# Designing a minibinder against a bacterial Clan AA aspartic protease

The target is a bacterial Clan AA aspartic protease, or possibly one domain of it.

Target sequence: MGHVFAEIVLINPRKPDLESIKVKALVDTGALMLCIPEHIALQLELETESMREVSVADGRNKNVPYVGPIRVNFEKRFCFVGALVLGNEVLLGAVPMEDMDLVVSPSRREITADPSSPNIPHARVKSSNSHFSLLLQ

Starting minibinder: QRRAAARRAYFDRIRAALPPDAREYFDRQLPLFMEILDNVGDDDPYSDQEYFRRFANAQRGLFSDDAYREFRRIV

Backbone model:
């Protein structure tokens, strides 16, 4: 399968005057979380919330910072996520994809809106909880 | 507009439904969420409910696992 990239904007939502970062993120449906290099975390002045143990590519476990919150914009969509500080490129994992209702089109080498929820603020809670929107009422 | 009053009423209802230890965690996180919500402005297409849902999703990594489970049980 070829590489799929998405142009996203990373924002520290707690520091609106700080310059946002526009980056081509590698879409990695095998990754769960957003991953960012250390220099991006520093540039966005992100706070470390916790240390997380992760399995890296060589099979070893490694403790890495989990930082956030981060606002991720893709076109007219957005999410709030934390990120693992790991590696040397931005990886757009399954959580931010689900939170923005985005799906991969490998044949077109792009991501697109989920046709079942293009602009509806429907919680994709099938992997967690489904009652969020009911309580907002 | 009555947006601020509606937000407060909504968050008061959520808080009242939480167990005590999840409530403490909620109280620590709510000011951060309100700050972020104020920074977003009114030109975005999403309602306050939609912003809260996305913020709540993000708490999976920011809340402790126990507090997150309690929070998600009621939201």
């Amino acid at each position: 399968m070829g590489h799929v990239f998405a142009e996203i904007v990373l924002i520290n939502p707690r520091k609106p005057d700080l310059e946002s970062i526009k980056v081509k993120a590698l879409v990695d449906t095998g990754a769960l979380m957003l991953c960012i290099p250390e220099h991006i975390a520093l540039q966005l002045e992100l706070e470390t919330e916790s240390m997380r143990e992760v399995s890296v590519a060589d099979g070893r476990n490694k403790n890495v910072p989990y930082v956030g919150p981060i606002r991720v914009n893709f076109e007219k969509r957005f999410c709030f996520v934390g990120a693992l500080v790991l590696g040397n490129e931005v990886l757009l994992g399954a959580v931010p994809m689900e939170d923005m209702d985005l799906v991969v089109s490998p044949s077109r080498r792009e991501i697109t809106a989920d046709p079942s929820s293009p602009n509806i603020p429907h919680a994709r809670v099938k992997s967690s909880n489904s009652h969020f929107s009911l309580l907002l009422q | 507009q009555r947006r601020a009053a509606a937000r407060r009423a909504y968050f008061d209802r959520i808080r009242a439904a939480l167990p005590p230890d999840a409530r403490e965690y909620f109280d620590r996180q709510l000011p951060l969420f309100m700050e972020i919500l104020d920074n977003v402005g009114d030109d975005d297409p999403y309602s306050d409910q939609e912003y809260f849902r996305r913020f709540a999703n993000a708490q999976r990594g920011l809340f402790s696992d126990d507090a997150y489970r309690e929070f998600r049980r009621i939201v």

Every structure here is a prediction, and every verdict on binding is computed from those structures rather than measured.

## The binder's loop and third helix

The first mutant changes the binder's Tyr46 to Met in a loop and Arg53 to Gln in helix 3. Per the model, binding drops below that of the parent sequence, meaning the best design so far. Neither version docks convincingly, so contacts cannot explain the drop, and the starting design stays.

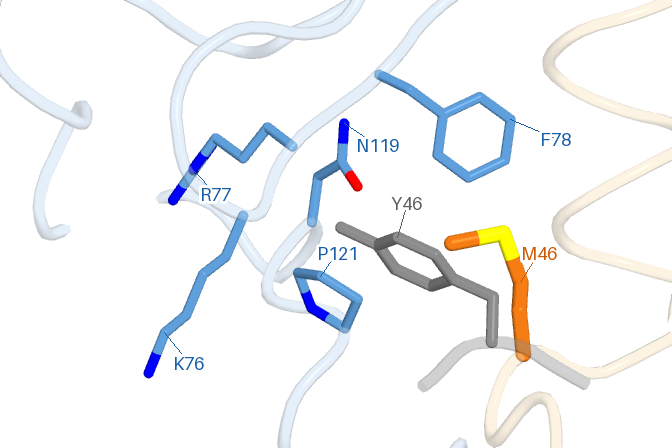
Tyr46 to Met near target Lys76, Arg77 and Phe78, with the old side chain gray, the new one orange and target residues blue. Here and below, any dashes link polar atoms that lie close in one sampled model; the discussion ignores those that don't recur across predictions.

The Glu50 to Lys mutant is predicted to bind more weakly than the parent sequence. It reverses a charge on helix 3, but with neither complex placed reliably, no particular interaction can be blamed.

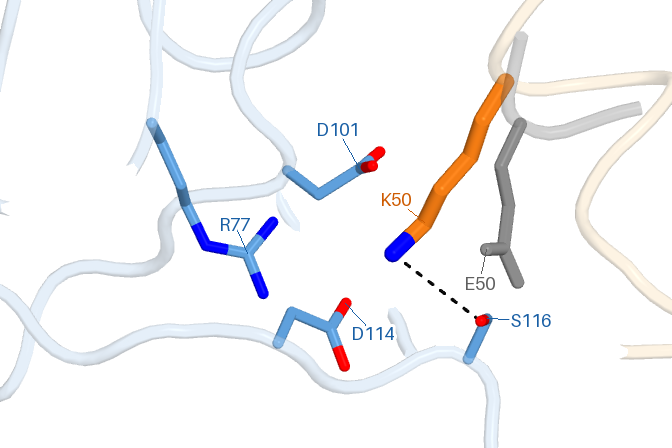
Glu50 to Lys with target Arg77, Asp101 and Asp114, the old binder overlaid on the new pose.

With Arg53 to Val and Gly61 to Phe, both in helix 3, the predicted association seems to hold at about the same level. Val53 rests against the target's Ala123, while Phe61 lies against the target's Tyr66 and hydrogen-bonds to it through its own backbone. These contacts bring no clear gain, so the parent sequence is unchanged.

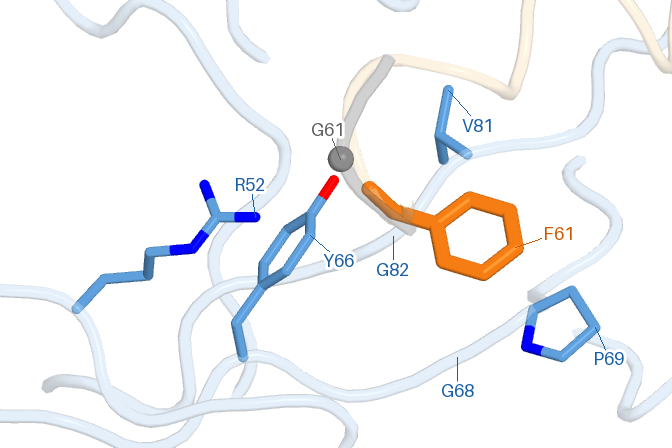
Gly61 to Phe among target Arg52, Tyr66, Pro69 and Val81.

Changing Arg54 to Ala and Phe55 to Leu is expected to raise affinity. Where the parent sequence has no reliable placement, Ala54 now sits against the target's Phe78 and Phe80; Leu55 makes no lasting contact. A methyl group plausibly lets helix 3 approach these rings more closely than a long, charged arginine does, although either substitution could be responsible. Both are carried forward.

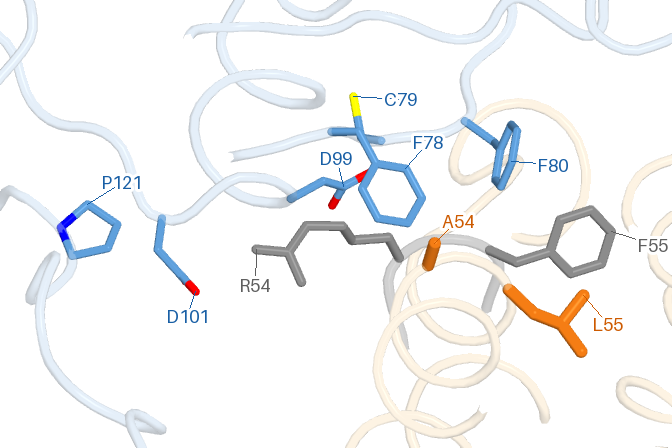
Arg54 to Ala and Phe55 to Leu beside target Phe78 and Phe80.

Should the binder also carry Ala58 to Ser and Gly61 to Glu, its predicted affinity will rise. The binder repositions, and Ser58 keeps alanine's contact with the target's Phe80 while adding Leu134. Gly61 had a backbone hydrogen bond to the target's Arg52, whereas Glu61 lies along the target's Asn129, His131 and Phe132. Glutamate offers more reach and favors a helix more than glycine does, but the two substitutions cannot be credited separately. This mutant becomes the parent sequence.

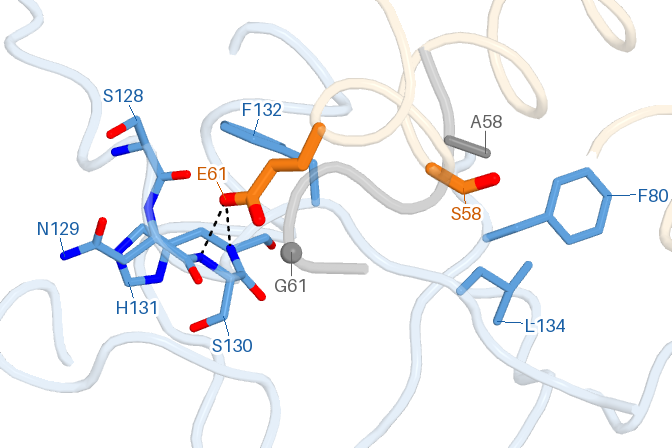
Ala58 to Ser and Gly61 to Glu with target Phe80, Asn129, His131, Phe132 and Leu134, the old binder overlaid on the new pose.

## Helix 1 and the binder's position 53

Set against that parent sequence, Ala4 to Arg comes out better in the model and is kept. Neither residue at this helix 1 position holds on to the target. The pose shifts, however, and the binder's Arg53 gains a salt bridge to the target's Asp101. Any benefit appears to be indirect.

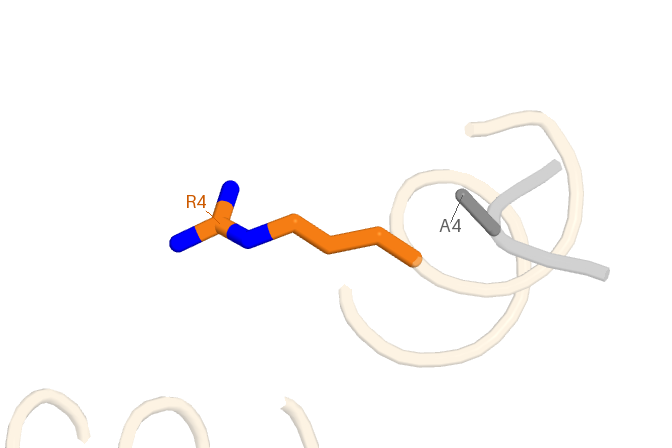
Ala4 to Arg, with no target residue close enough to draw.

After Arg53 to Gln alone, modelled binding moves neither up nor down, and the arginine stays. Neutral glutamine gives up the salt bridge to the target's Asp101 and finds no other partner as the binder moves. That bridge therefore looks dispensable, and is a doubtful explanation for the previous gain.

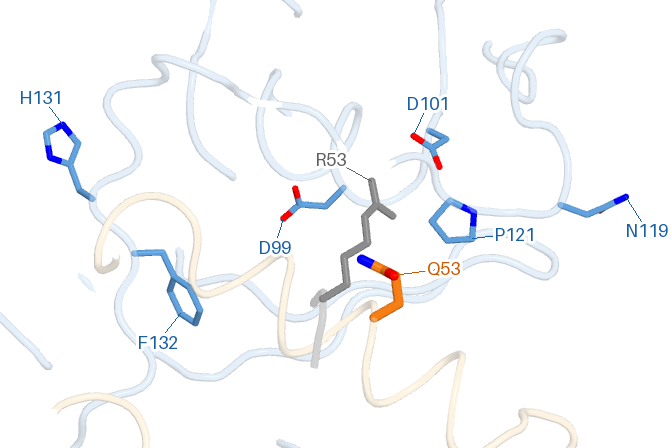
Arg53 to Gln near target Asp99, Asp101 and Pro121.

## The far end of helix 3

The Glu61 to Ile mutant is predicted to bind less tightly than the parent sequence. In the current pose Glu61 hydrogen-bonds to the target's Tyr66, which isoleucine's side chain cannot do. Ile61 has no stable contact, the binder shifts, and its Arg53 parts from the target's Asp101. Glutamate's polar tip seems to suit this spot better than a branched hydrocarbon.

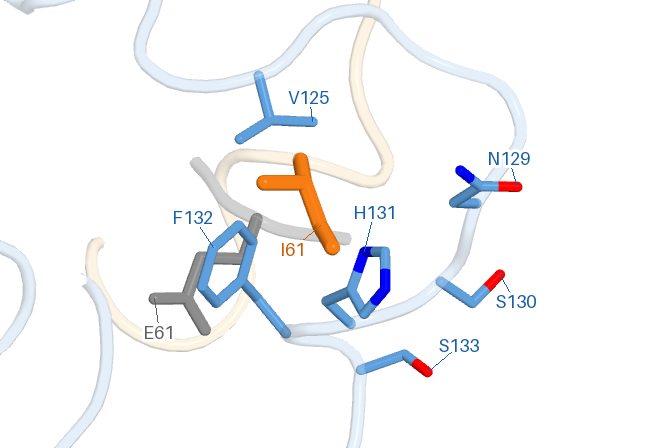
Glu61 to Ile near target Asn129, His131 and Phe132, the old binder overlaid on the new pose.

With Arg60 to His and Glu61 to Leu, the predicted association seems to deteriorate sharply. Arg60 had formed salt bridges with the target's Glu98 and Asp99. In the altered pose, the shorter, mostly neutral His60 meets the target's Met33 and Val95 and hydrogen-bonds to its Tyr66 through the binder's backbone. Leu61 likewise swaps glutamate's hydrogen bond to that tyrosine for one through its own backbone, and leans on the target's Pro69 and Val81.

Elsewhere, the binder's Leu18 reaches the target's Phe132, and its Glu50 leaves the target's Phe78. The new nonpolar contacts apparently fail to make up for the two lost charges, so the parent sequence stands.

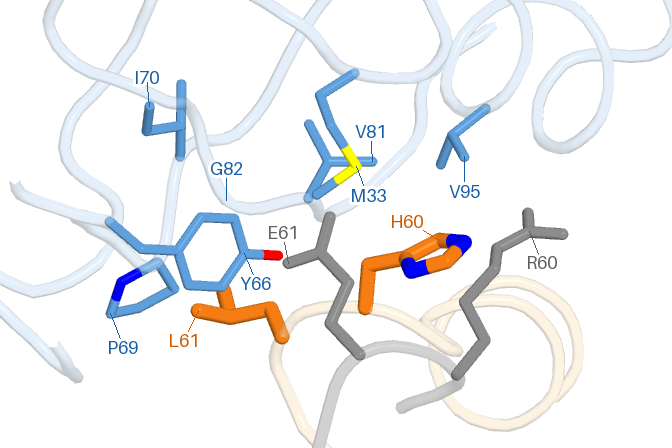
Arg60 to His and Glu61 to Leu with target Met33, Tyr66, Pro69, Val81 and Val95, the old binder overlaid on the new pose.

## Around the target's Phe78 and Pro13 to Pro16 loop

Pairing Glu50 to Tyr with Tyr68 to Trp is expected to lower affinity. Tyr50 retains glutamate's contact with the target's Phe78 and adds Pro121, while position 68 in helix 4 stays unengaged. As the pose changes, the binder's Tyr51 loses the target's Arg71, and its Arg53 loses the Asp101 bridge. The added bulk may disturb the fit, though which ring matters is unclear.

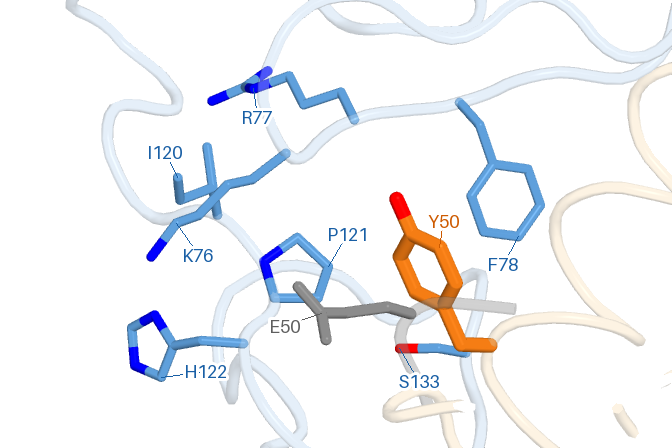
Glu50 to Tyr beside target Phe78 and Pro121.

Should the binder carry Tyr10 to Asn and Ala56 to Tyr, its predicted affinity will fall. Neither position, in helices 1 and 3 respectively, grips the target before or after. The binder nevertheless moves: its Tyr25 and Gln29 hydrogen-bond to the target's Ser133 and the Leu135 backbone, while its Glu35 leaves the target's Arg14. Altered packing within the binder is one possible cause.

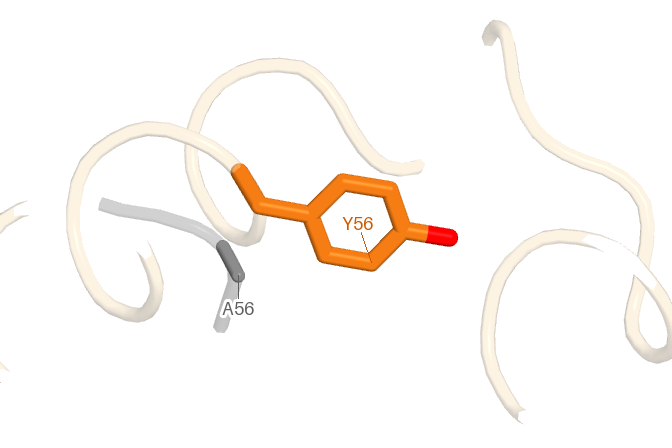
Ala56 to Tyr, the old binder overlaid on the new pose, with no target residue close enough to draw.

Asn39 to Lys with Glu50 to Gln ranks below the parent sequence in the model. Asn39, in helix 2, hydrogen-bonds to the backbone of the target's Pro13 and touches Pro16. In the shifted complex, Lys39 still touches that proline but lies against the target's Arg14 and bonds to its backbone instead. Gln50 keeps the contact with the target's Phe78. Both substitutions make the binder more positive, which may be unwelcome near the target's Arg14, Lys15, Lys76 and Arg77.

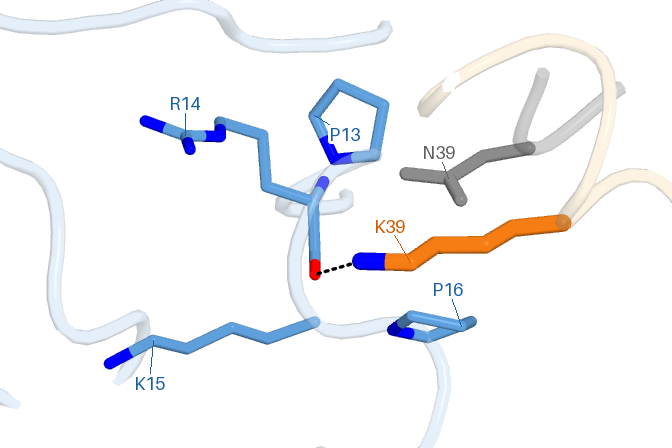
Asn39 to Lys beside target Pro13, Arg14, Lys15 and Pro16.

## The binder's loop and the target's Lys76

Per the model, Pro45 to Glu moves binding upward, giving a new parent sequence. Pro45 has no regular partner, and Glu45 only grazes the target's Lys76. The binder also resettles, and its Tyr51 loses its hydrogen bond and packing with the target's Arg71. The contacts hardly explain the gain, though a freer loop or a negative charge near the lysine could help.

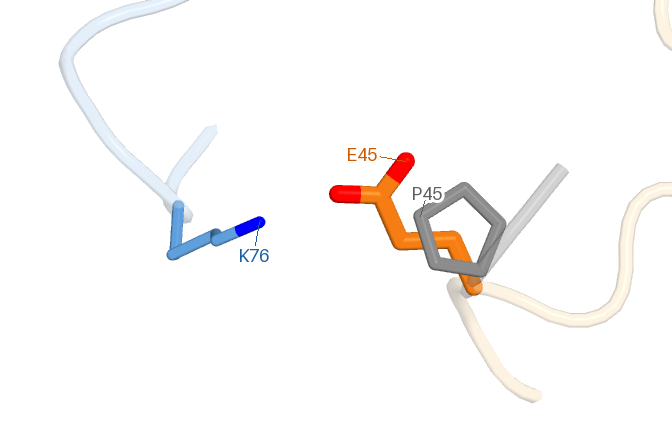
Pro45 to Glu near target Lys76, the old binder overlaid on the new pose.

The mutant with Glu35 to Asp and Tyr46 to Met is expected to bind far more weakly. In the parent sequence, Glu35 forms a salt bridge with the target's Arg14, while Tyr46 hydrogen-bonds to the target's Lys76 backbone and lies against Lys76 and Phe78. The mutant no longer has a dependable docking position. Aspartate may be too short, and methionine lacks tyrosine's ring and hydroxyl. Both mutants containing Met46 fare worse in the model, but neither isolates it.

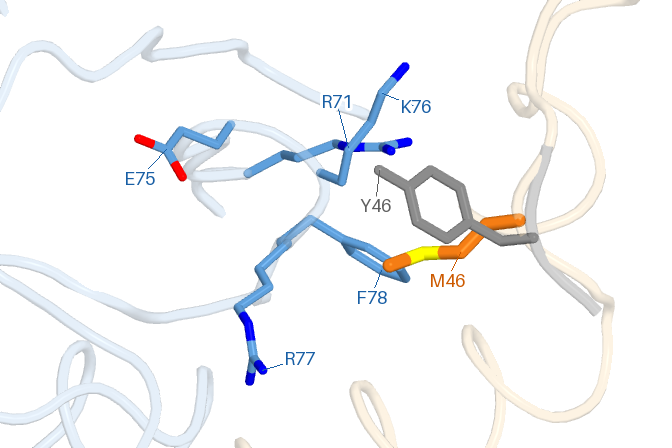
Tyr46 to Met near target Lys76, Arg77 and Phe78, the mutant overlaid on the earlier design's pose.

## Helices 3 and 4

With Glu50 to Asp and Arg60 to Leu, the modelled association seems to worsen greatly. Arg60 had lain against the target's Val95 and formed a salt bridge with Asp99; Leu60 ends up at the target's Pro69 and Val81. Glu50 only brushed the target's Phe78, and Asp50 meets its Ile120 instead.

The rearrangement also takes the binder's Tyr46 from the target's Lys76 to Ile120, and brings its Asn57 and Gln59 to the target's Ala123 and Tyr66. Both mutants lacking Arg60 suffer large predicted losses, suggesting that its charge helps position the helix, although each carries a second substitution.

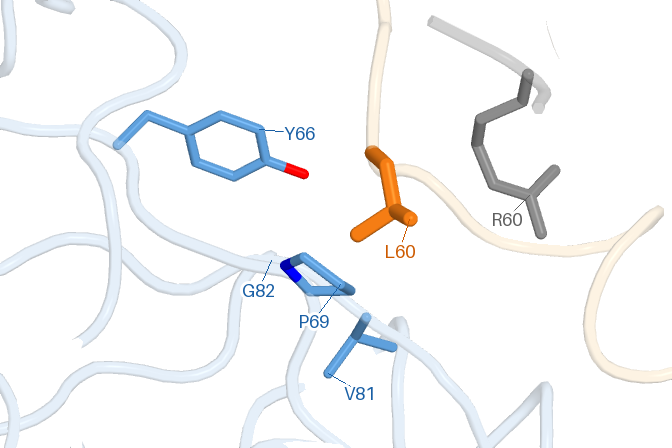
Arg60 to Leu with target Tyr66, Pro69 and Val81, the old binder overlaid on the new pose.

Ile74 to Val in helix 4 is expected to reduce affinity. Neither side chain engages the target consistently, yet removing one carbon shifts the pose. The contacts offer no explanation.

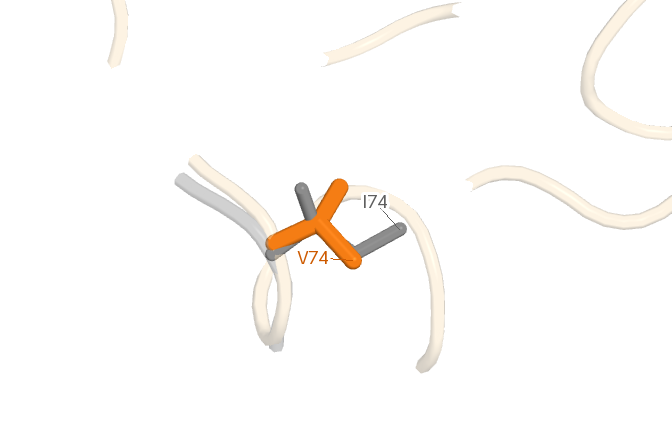
Ile74 to Val, the old binder overlaid on the new pose, with no target residue close enough to draw.

Should the binder take Leu30 to Ile and Asp65 to Glu, its computed affinity will decline. Position 30 in helix 2 remains unengaged. In helix 4, Glu65 makes a salt bridge to the target's Lys126 that aspartate lacked, and the repositioned binder brings Glu61 against the target's Phe132. These additions do not account for the loss; isoleucine may simply fit helix 2 less well than leucine.

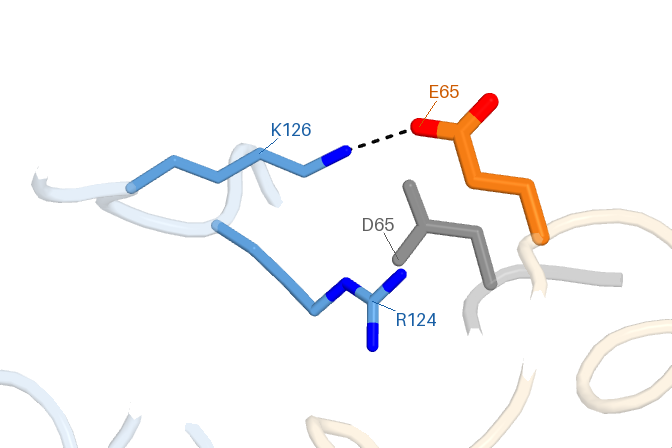
Asp65 to Glu with target Arg124 and Lys126, the old binder overlaid on the new pose.

Against the parent sequence, changing the binder's Gln49 to Glu is predicted to be worse. The pose moves, but neither residue at this helix 3 position has a persistent target partner, so the cost of the added charge goes unexplained.

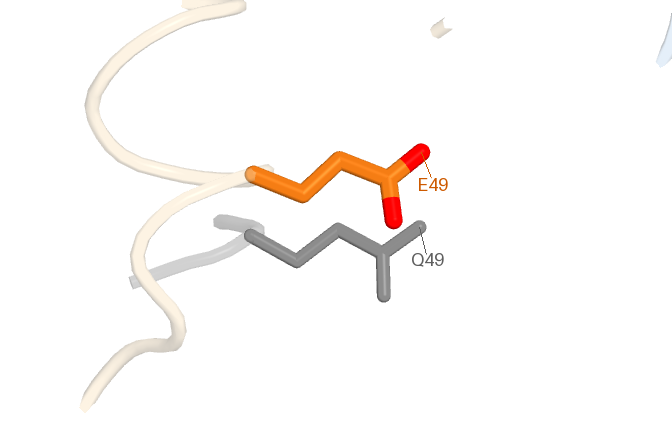
Gln49 to Glu, the old binder overlaid on the new pose, with no target residue close enough to draw.

## What this target wants from a binder

The best design combines Ala4 to Arg, Pro45 to Glu, Arg54 to Ala, Phe55 to Leu, Ala58 to Ser and Gly61 to Glu. It is predicted to bind far better than the starting design, with a confidently modelled interface.

Final minibinder: QRRRAARRAYFDRIRAALPPDAREYFDRQLPLFMEILDNVGDDDEYSDQEYFRALANSQRELFSDDAYREFRRIV

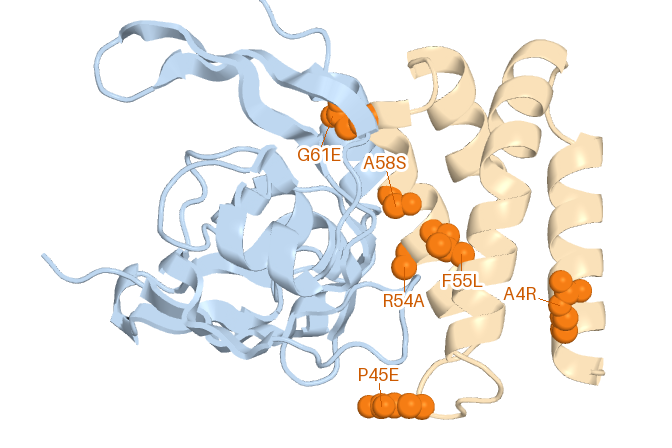
The whole final complex, with the target pale blue, the binder pale orange and side chains that differ from the start as orange spheres.

The predictions favor close, largely nonpolar cover for the target's Phe78 and Phe80. The binder's Tyr51 and Ala54 touch both rings, while Ile36, Leu55 and Ser58 meet Phe80, with small side chains fitting at 54 and 58. The binder's Tyr46 adds a ring against the target's Phe78 and a hydrogen bond to the Lys76 backbone, with an acidic residue favored next door at 45.

Around this patch, the model prefers long, complementary charges: binder Arg60 for target Asp99, binder Glu61 for target Arg52, and binder Glu35 for target Arg14. The binder's neutral, polar Asn39 bonds to the target's Pro13 backbone. Its Leu32, Asn57 and Leu62 fill out the edges against the target's Arg14, Asp99 and Glu49, respectively.

The predictions argue against hydrophobic replacements for the binder's Arg60 or Glu61, and against disturbing Glu35, Asn39, Tyr46 or Glu50, although much of that evidence comes from paired substitutions. Position 53 tolerates losing its charge. Positions without target contacts still matter in the model, which favors Arg4, Gln49 and Ile74 over the alternatives tried, and an extra contact is no guarantee of better predicted binding when the whole binder shifts as well.